User: The target is a Response regulatory domain-containing protein.

Target sequence: MSDLLSGMRILVLEDEVLIAMDVEQLCRDNGAADVVVARNLAEIDTDRAAMEFQAAIVDVMLDGTSTLDFARHIHERNVPFVFASGYTDLDEIFAAFPDIAVIGKPYSGSDLVEAGAAAAGRRPA

Starting nanobody, numbered sequentially like the target: QLQLVESGGGLVQAGGSMRLSCAASRNIDYYIMGWHRQAPGKQRELVAKIFLGNTYYADSVKGRFTISRDNTKNTVYLQMNSLKVEDTAVYYCAAWLTGSGDAYWGQGTQVTVSS

A model of the two together, with the target as the first chain:
């Protein structure tokens, strides 16, 4: 148990309900002030994301829809994020987002917490 | 300030192998670590990156180059196999936080592949 996410509002784009519930609990157990899960792109807009969140975890495919346009918009607005991907071919991500970290799905709880902290510029002592 | 120092470059015959090292002056856990290269007359390009064991490679080096790190030594490696003349470049180590515009850069190490 850590406070690595202490005080953060975290956006999670995740369409699997049980995974989203586990992710929310894990972030709260590590000090997050709030976790907002969007299960499709209609649930969140990029201006609100830029104003409200210190970090985002962005699934590359959300309910069968690519998130790359959404990611481009939040990247332009300097919202820190990492990608989560279950796909083996990441060439489009690499070409468009050479500076963005990717974690593999399925990810461990420690990988998720560490990726969220890294997105926000946080480090363990 | 995070300082990065590359080593291991030099002259190698085409088809040969070489390993580059990048020593960091402090803990690099949770940074994205990457290798970039700049060939004469070309723009600097990302060759490989690693974050929490997740790796990515440019198409031009897939299957030939391997990025890795040694957490106990704060060191990142680039193993380069089956080298081609077009791999000739100055290779730079970089460290950055995801989504940040700021990166720490090494001073570079020359790799020359002769035919």
């Amino acid at each position: 148990m850590s406070d690595l996410l202490s005080g953060m509002r975290i956006l999670v784009l995740e369409d699997e309900v049980l995974i989203a519930m586990d992710v929310e609990q894990l972030c709260r157990d590590n000090g997050a002030a709030d976790v907002v899960v969007a299960r499709n792109l209609a649930e969140i807009d990029t201006d609100r994301a830029a104003m409200e969140f210190q970090a985002a975890i962005v699934d590359v495919m959300l309910d069968g829809t690519s998130t790359l346009d959404f990611a481009r918009h939040i990247h332009e607005r300097n919202v820190p994020f990492v990608f989560a991907s279950g796909y083996t071919d990441l060439d489009e991500i690499f070409a468009a987002f050479p500076d963005i970290a990717v974690i593999g799905k399925p990810y461990s709880g420690s990988d998720l917490v560490e990726a969220g902290a890294a997105a926000a510029g946080r480090r363990p002592a | 300030q995070l300082q990065l120092v590359e080593s291991g470059g030099g002259l190698v015959q085409a088809g040969g192998s070489m390993r580059l090292s990048c020593a960091a002056s402090r803990n690099i856990d949770y940074y994205i670590m990457g290798w970039h290269r700049q060939a004469p007359g070309k723009q600097r390009e990302l060759v490989a990156k690693i974050f929490l064991g997740n790796t990515y490679y440019a198409d031009s080096v897939k299957g030939r180059f391997t990025i890795s790190r040694d957490n106990t030594k704060n060191t990142v490696y680039l193993q380069m196999n089956s080298l081609k003349v077009e791999d000739t470049a100055v290779y730079y180590c970089a460290a950055w936080l995801t989504g940040s515009g700021d990166a720490y850069w090494g001073q570079g190490t020359q790799v020359t592949v002769s035919s």

Model: All structures and binding outcomes here are computed predictions, not measurements.

User: The first step mutates the nanobody with F51Y and T98A. What happens?

Model: Phe51 in CDR2 rests against the target's Ala101, Ile103, Ala115 and Ala118. Thr98 in CDR3 touches target Val82 and Ala119 and hydrogen-bonds to the backbone of Phe81 and Ala101. The pair is predicted to be deleterious, with no reliable placement on the target. A hydroxyl may suit that nonpolar patch poorly, and alanine lacks threonine's bonding group. The starting design remains the template, the best so far, on which each step builds.

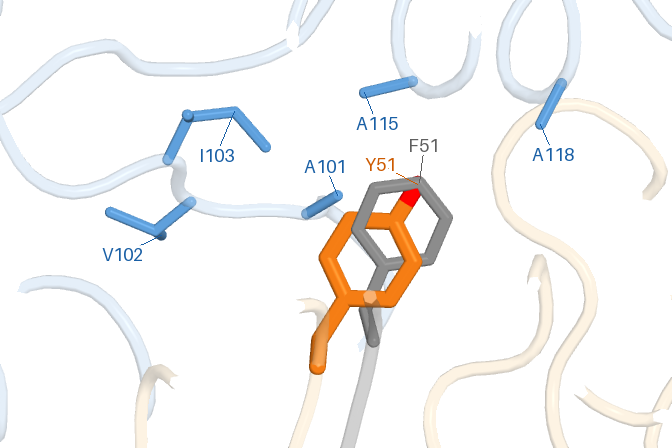
F51Y near target Ala101, Ile103 and Ala115, with the old side chain gray, the new one orange and target residues blue. Only one of the repeated predictions is pictured each time, with dashes for its possible hydrogen bonds; some don't hold up in repeat predictions, and the text doesn't count them.

User: What about L52H with Y56D?

Model: In CDR2, Leu52 touches target Glu114, and Tyr56 meets target Phe94. This variant is predicted to bind worse, and its position is uncertain. Aspartate probably sacrifices aromatic packing while bringing negative charge toward target Asp91.

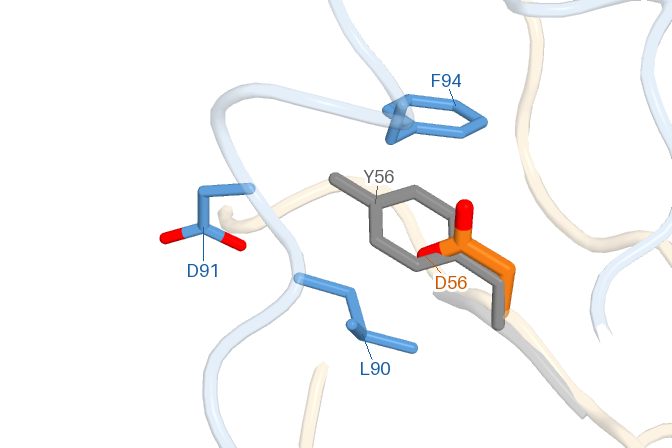
Y56D overlaid on the template's pose, near target Asp91 and Phe94.

User: And K49Y with N54I?

Model: Lys49 in CDR2 lies against target Phe94 and bonds to the backbone of Pro98. Binder Asn54 touches target Val102 and Ile103 and bonds to the backbone of Val102 and Gly104. The modelled interface deteriorates, leaving no dependable arrangement. Losing those hydrogen bonds is a plausible cause.

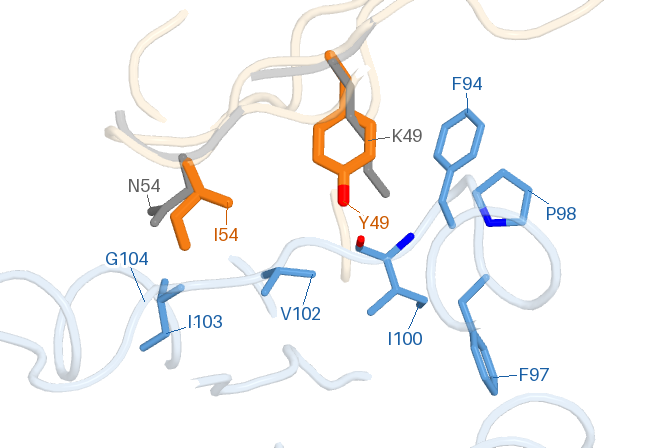
N54I and K49Y overlaid near target Phe94, Pro98, Val102 and Gly104.

User: How do N54R and T98G fare?

Model: The binder's Asn54 and Thr98 both hydrogen-bond to the target's backbone. Replacing them is predicted to diminish binding, and the new contacts are unclear. Arginine may be too long for asparagine's role, while glycine offers no side chain to pack.

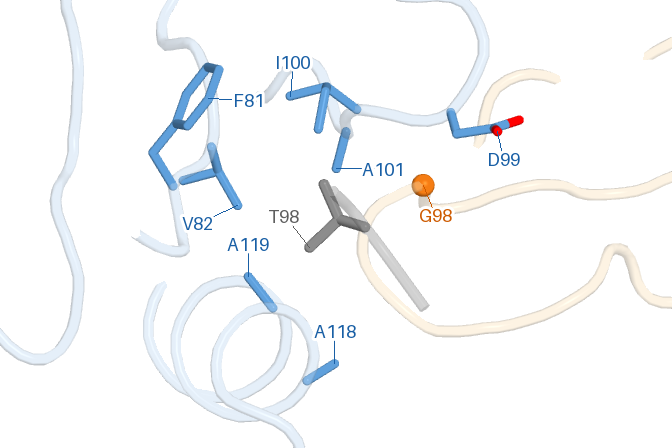
T98G beside target Phe81, Val82, Ala101 and Ala119.

User: What comes of Y31M and F51M?

Model: Tyr31 in CDR1 only grazes target Arg123, whereas binder Phe51 covers the nonpolar patch around target Ala101. The combination is predicted to be damaging and yields no trustworthy complex. Flexible methionine may fill that patch less well than a flat ring.

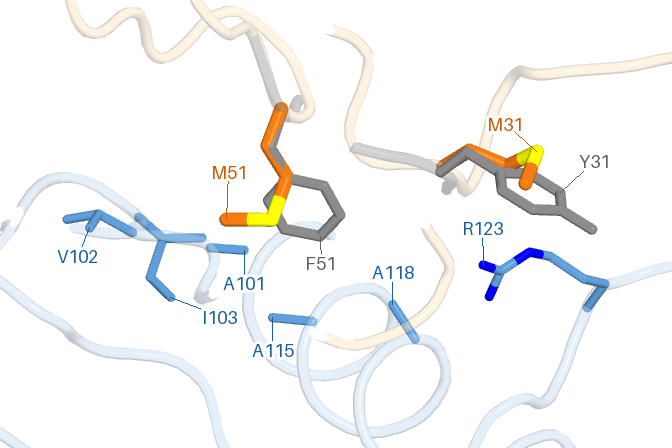
F51M and Y31M overlaid near target Ala101, Ala115 and Arg123.

User: Next, K49V with L97Y?

Model: Binder Lys49 reaches target Phe94 and Pro98, while Leu97 in CDR3 skims target Asp99, Gly121 and Arg123. The variant is predicted to bind worse, without a clear placement, so the template is unchanged. The likelier culprit is valine, whose short side chain cannot donate a hydrogen bond.

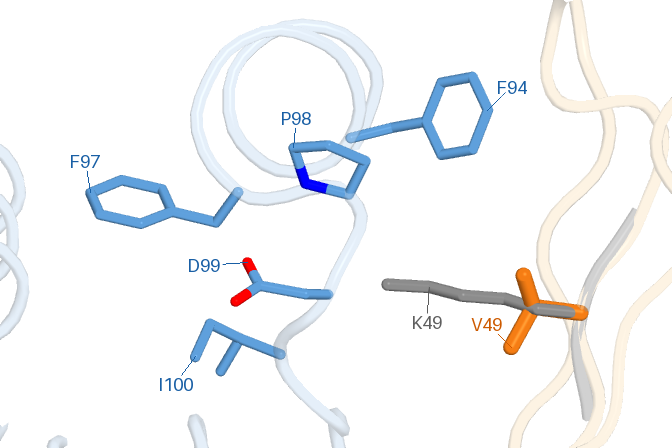
K49V overlaid near target Phe94, Phe97 and Pro98.

User: What do Y56R and W96Y do?

Model: Binder Tyr56 leans on target Phe94, and Trp96 in CDR3 touches target Asp99 and bonds to its backbone. These mutations are predicted to boost binding greatly, and the variant becomes the template.

Arg56 keeps the Phe94 contact, reaches target Val102 and forms a salt bridge with target Asp89. Tyr96 sits against target Pro98 and Asp99 without the old hydrogen bond. Elsewhere, binder Ile32, Ala58 and Asp59 gain packing, while binder Lys49, Phe51 and Asn54 give up some earlier interactions. Arginine plausibly suits this site because its stem packs while its tip pairs with an acid, though the two mutations' contributions cannot be separated.

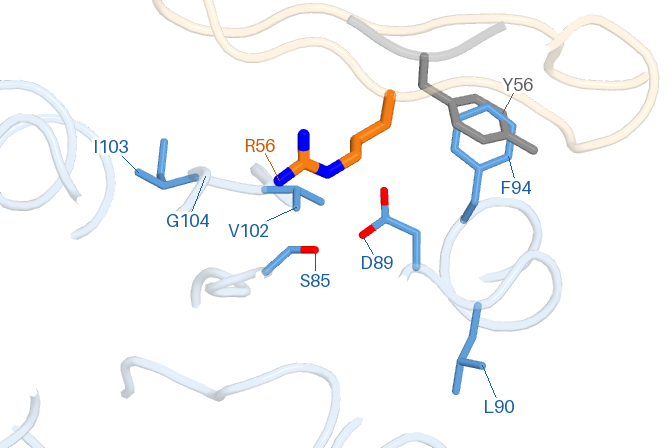
Y56R among target Asp89, Phe94 and Val102.

User: How about I32P and Y96F?

Model: Ile32 in CDR1 lies along target Asp99, Ile100 and Ala101, and binder Tyr96 meets target Pro98 and Asp99. The pair is predicted to be strongly deleterious, with no credible docking. Proline may distort CDR1, and losing tyrosine's hydroxyl could add to the cost.

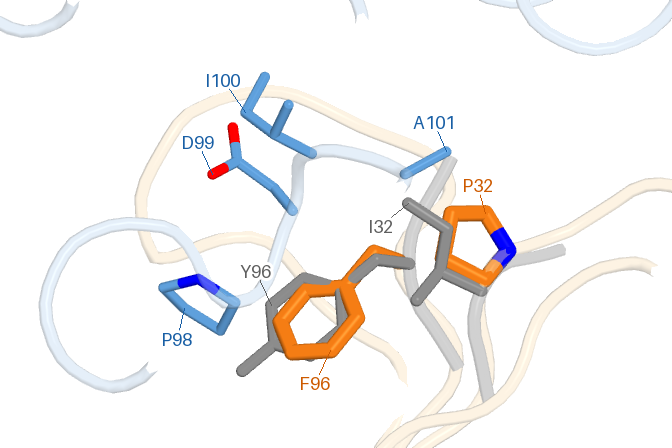
I32P and Y96F overlaid along target Pro98 to Ala101.

User: And G99H with S100K?

Model: In CDR3, Gly99 shares a backbone-to-backbone hydrogen bond with target Asp99, which binder Ser100 merely brushes. The modelled interface deteriorates sharply, and its geometry becomes uncertain. Glycine may permit a loop shape that histidine cannot easily adopt.

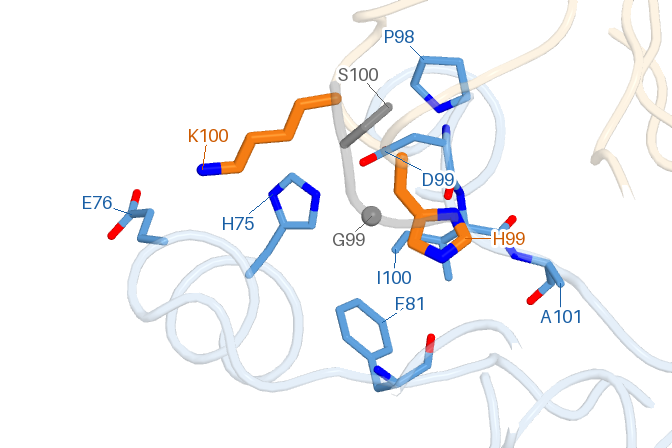
G99H and S100K overlaid near target Phe81, Pro98 and Asp99.

User: What follows from R56L and G101A?

Model: Binder Arg56 pairs with target Asp89 and touches Phe94 and Val102, while the backbone of Gly101 in CDR3 bonds to target Asp99. This variant is predicted to bind far worse and cannot be placed reliably. Leucine cannot form the salt bridge, which probably matters, and alanine may also strain CDR3.

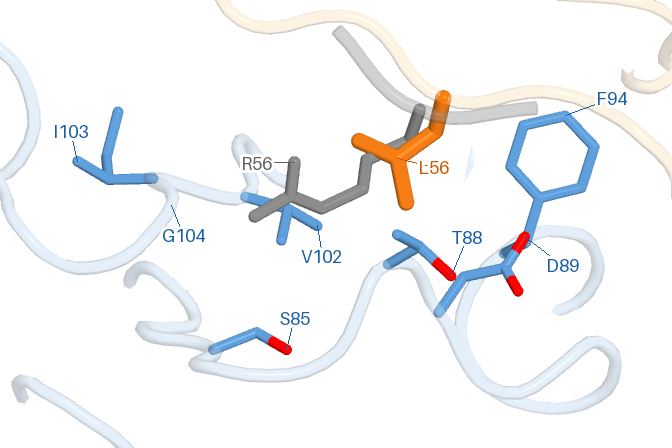
R56L near target Asp89, Phe94 and Val102.

User: What if R56L comes with K49F?

Model: Alongside Arg56 and its salt bridge, binder Lys49 touches target Phe94 and now bonds to the backbone of target Phe97 and Ile100. The change is predicted to be severely damaging, with no settled pose. Hydrophobic bulk seems a poor substitute for side chains that both pack and make polar bonds.

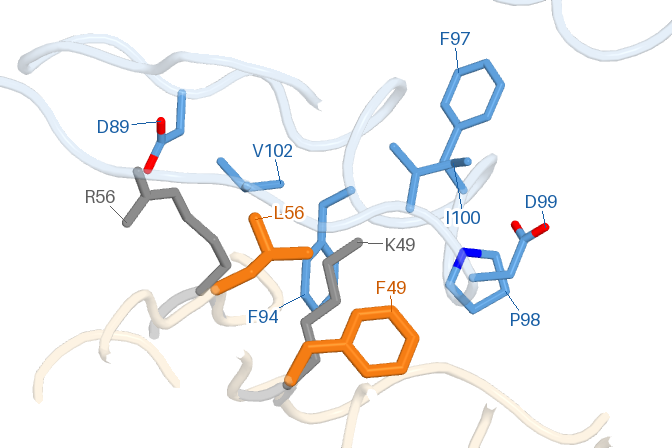
R56L and K49F overlaid near target Asp89, Phe94, Phe97 and Ile100.

User: How do I32L and Y57W compare with the template?

Model: Binder Ile32 spans target Asp99 to Ala101, and Tyr57 in CDR2 lightly touches target Asp91 and Phe94. The mutations are predicted to diminish binding greatly. Leu32 keeps target Asp99 and Ile100 but loses Ala101, while Trp57 just grazes Phe94. Isoleucine's branching may fit better, but such small contact changes do not fully explain the drop.

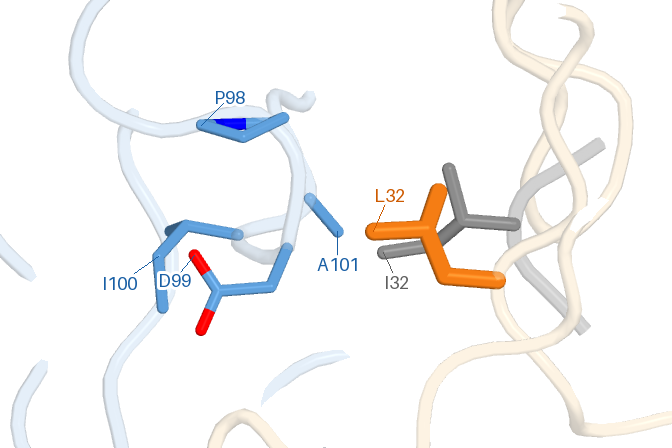
I32L beside target Asp99, Ile100 and Ala101.

User: And I32L with F51W?

Model: The binder's Ile32 and Phe51 converge on target Ala101, with Phe51 also meeting target Ala115. This pairing is predicted to be highly deleterious, and no dependable contacts emerge. Tryptophan may be too bulky here, although I32L could account for the loss itself.

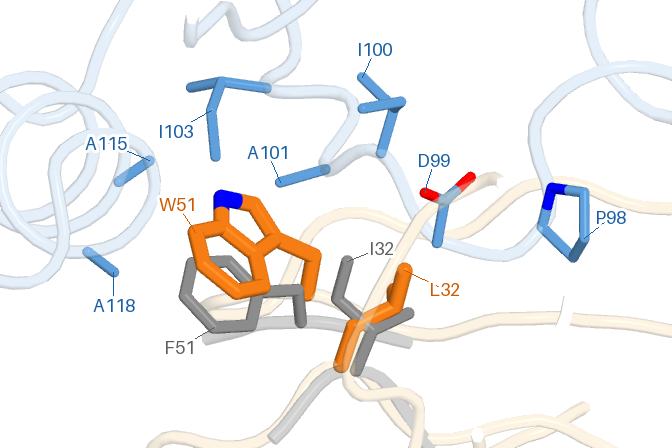
F51W and I32L overlaid near target Ile100, Ala101 and Ala115.

User: What happens with T55A and T98L?

Model: Thr55 in CDR2 has no consistent target contact, and in this template binder Thr98 touches target Ala119. The pair is predicted to be advantageous, and both mutations enter the template.

Ala55 likewise has no regular partner, while Leu98 settles against target Ala118. Binder Lys49 gains contact with target Pro98, though binder Gly99 and Gly101 lose their backbone bonds to target Asp99. A larger nonpolar side chain probably suits the alanines of this target helix, but an indirect effect of T55A remains possible.

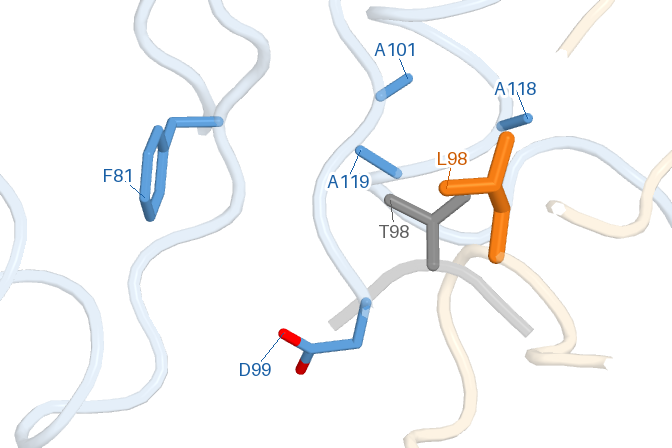
T98L near target Ala118 and Ala119.

User: What about L97E with L98I?

Model: Binder Leu97 now lacks a steady partner, and Leu98 touches target Ala118. The modelled interface improves, making this variant the template.

Ile98 contacts both Ala118 and Ala119, and Glu97 brushes target Arg123. Binder Tyr30 gains a hydrogen bond to target Glu114, and binder Leu52 gains packing with target Glu114 and Ala115. Isoleucine may fit the helix more closely. Glutamate could add attraction to Arg123, although no salt bridge appears.

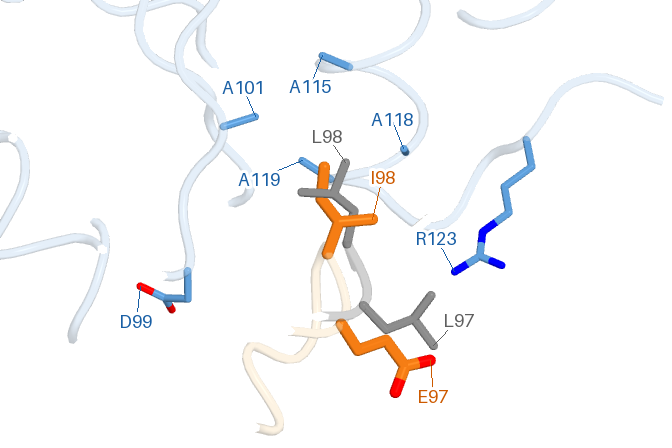
L98I and L97E near target Ala118, Ala119 and Arg123.

User: How do Y30W and R56Y fare?

Model: Tyr30 in CDR1 bonds to target Glu114 and touches Ala118, Arg123 and Pro124. Binder Arg56 now bonds to target Ser85 as well as Asp89. The variant is predicted to bind worse, so the template stays.

Trp30 retains the packing but lacks the Glu114 bond. Tyr56 still meets target Phe94 and Val102, but trades Ser85 and Asp89 for a bond to the backbone of target Gly104. Binder Leu52, Ala58 and Asp59 also lose interactions. Since both mutated positions still pack, the missing polar partners are a likely explanation.

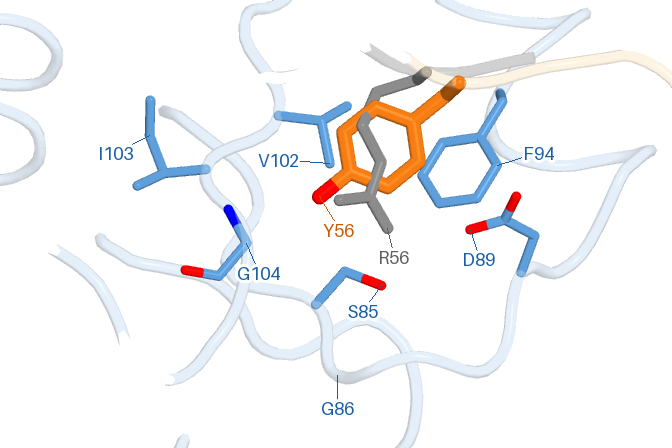
R56Y among target Ser85, Asp89, Phe94 and Gly104.

User: And Y30R with L52R?

Model: The binder's Tyr30 and Leu52 both engage target Glu114, with Leu52 also touching target Asp111 and Ala115. The mutations are predicted to be very damaging, leaving the placement unresolved. Despite the nearby acids, arginines may fit this helix poorly, and Arg30 could repel target Arg123.

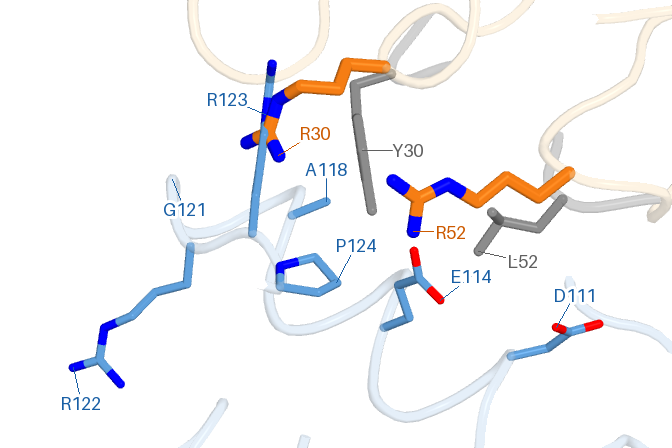
Y30R and L52R overlaid near target Asp111, Glu114 and Arg123.

User: What do N54I and I98K do?

Model: Binder Asn54 touches target Ile103 and bonds to Asp111 and the Gly104 backbone, while binder Ile98 covers target Ala118 and Ala119. The variant is predicted to bind much worse, with no reliable arrangement, and is not kept. Both swaps look mismatched, as one removes a hydrogen-bonding amide and the other puts charge against a nonpolar surface.

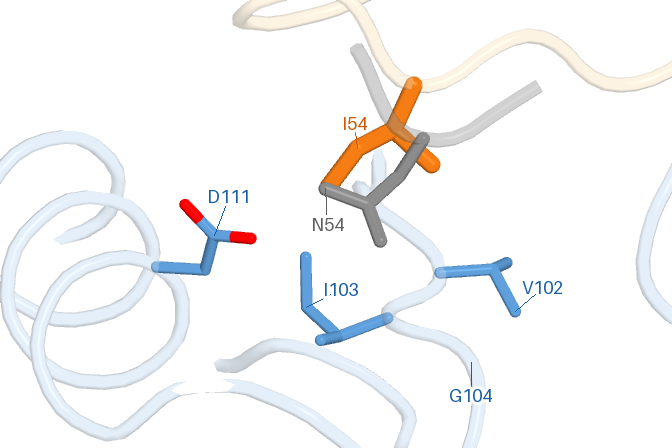
N54I beside target Ile103, Gly104 and Asp111.

User: Which design ranks highest overall?

Model: The template carrying T55A, Y56R, W96Y, L97E and T98I relative to the start. It is predicted to bind far better than the starting nanobody, and its interface is modelled with confidence.

Final sequence: QLQLVESGGGLVQAGGSMRLSCAASRNIDYYIMGWHRQAPGKQRELVAKIFLGNARYADSVKGRFTISRDNTKNTVYLQMNSLKVEDTAVYYCAAYEIGSGDAYWGQGTQVTVSS

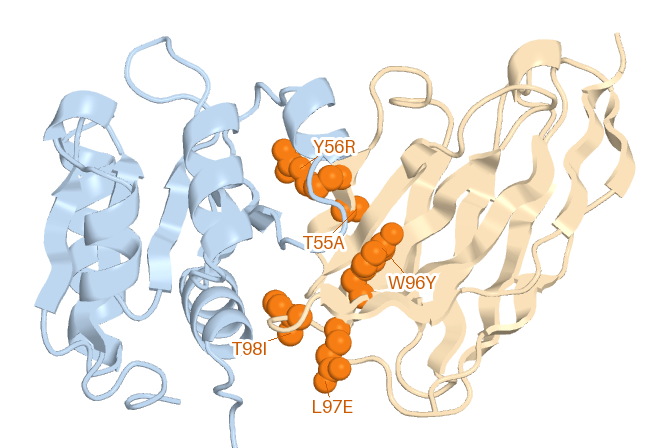
The whole final complex, with the target pale blue, the binder pale orange and side chains that differ from the start as orange spheres.

User: What does this target want from a binder?

Model: Every step pairs mutations, so preferences at single positions are inferences. In CDR2, the predictions favor side chains that combine packing with polar bonds. Arg56 lies against target Phe94 and Val102 while reaching Ser85 and Asp89, and the binder's Lys49 and Asn54 bond to the target's backbone.

Around target Ala101 and the helix bearing Ala115, Ala118 and Ala119, they favor well-fitted nonpolar groups, namely the binder's Ile32, Phe51, Leu52 and Ile98. Binder tyrosines complete the interface, with Tyr30 bonding to target Glu114 and Tyr96 resting on target Pro98 and Asp99.

On the binder, the predictions argue against hydrophobic replacements at 49, 54 and 56, an acid at 56, arginine at 30, 52 or 54, and a tiny or positively charged residue at 98. They also favor keeping the side-chain shapes at 32 and 51 and the CDR3 glycines at 99 and 101.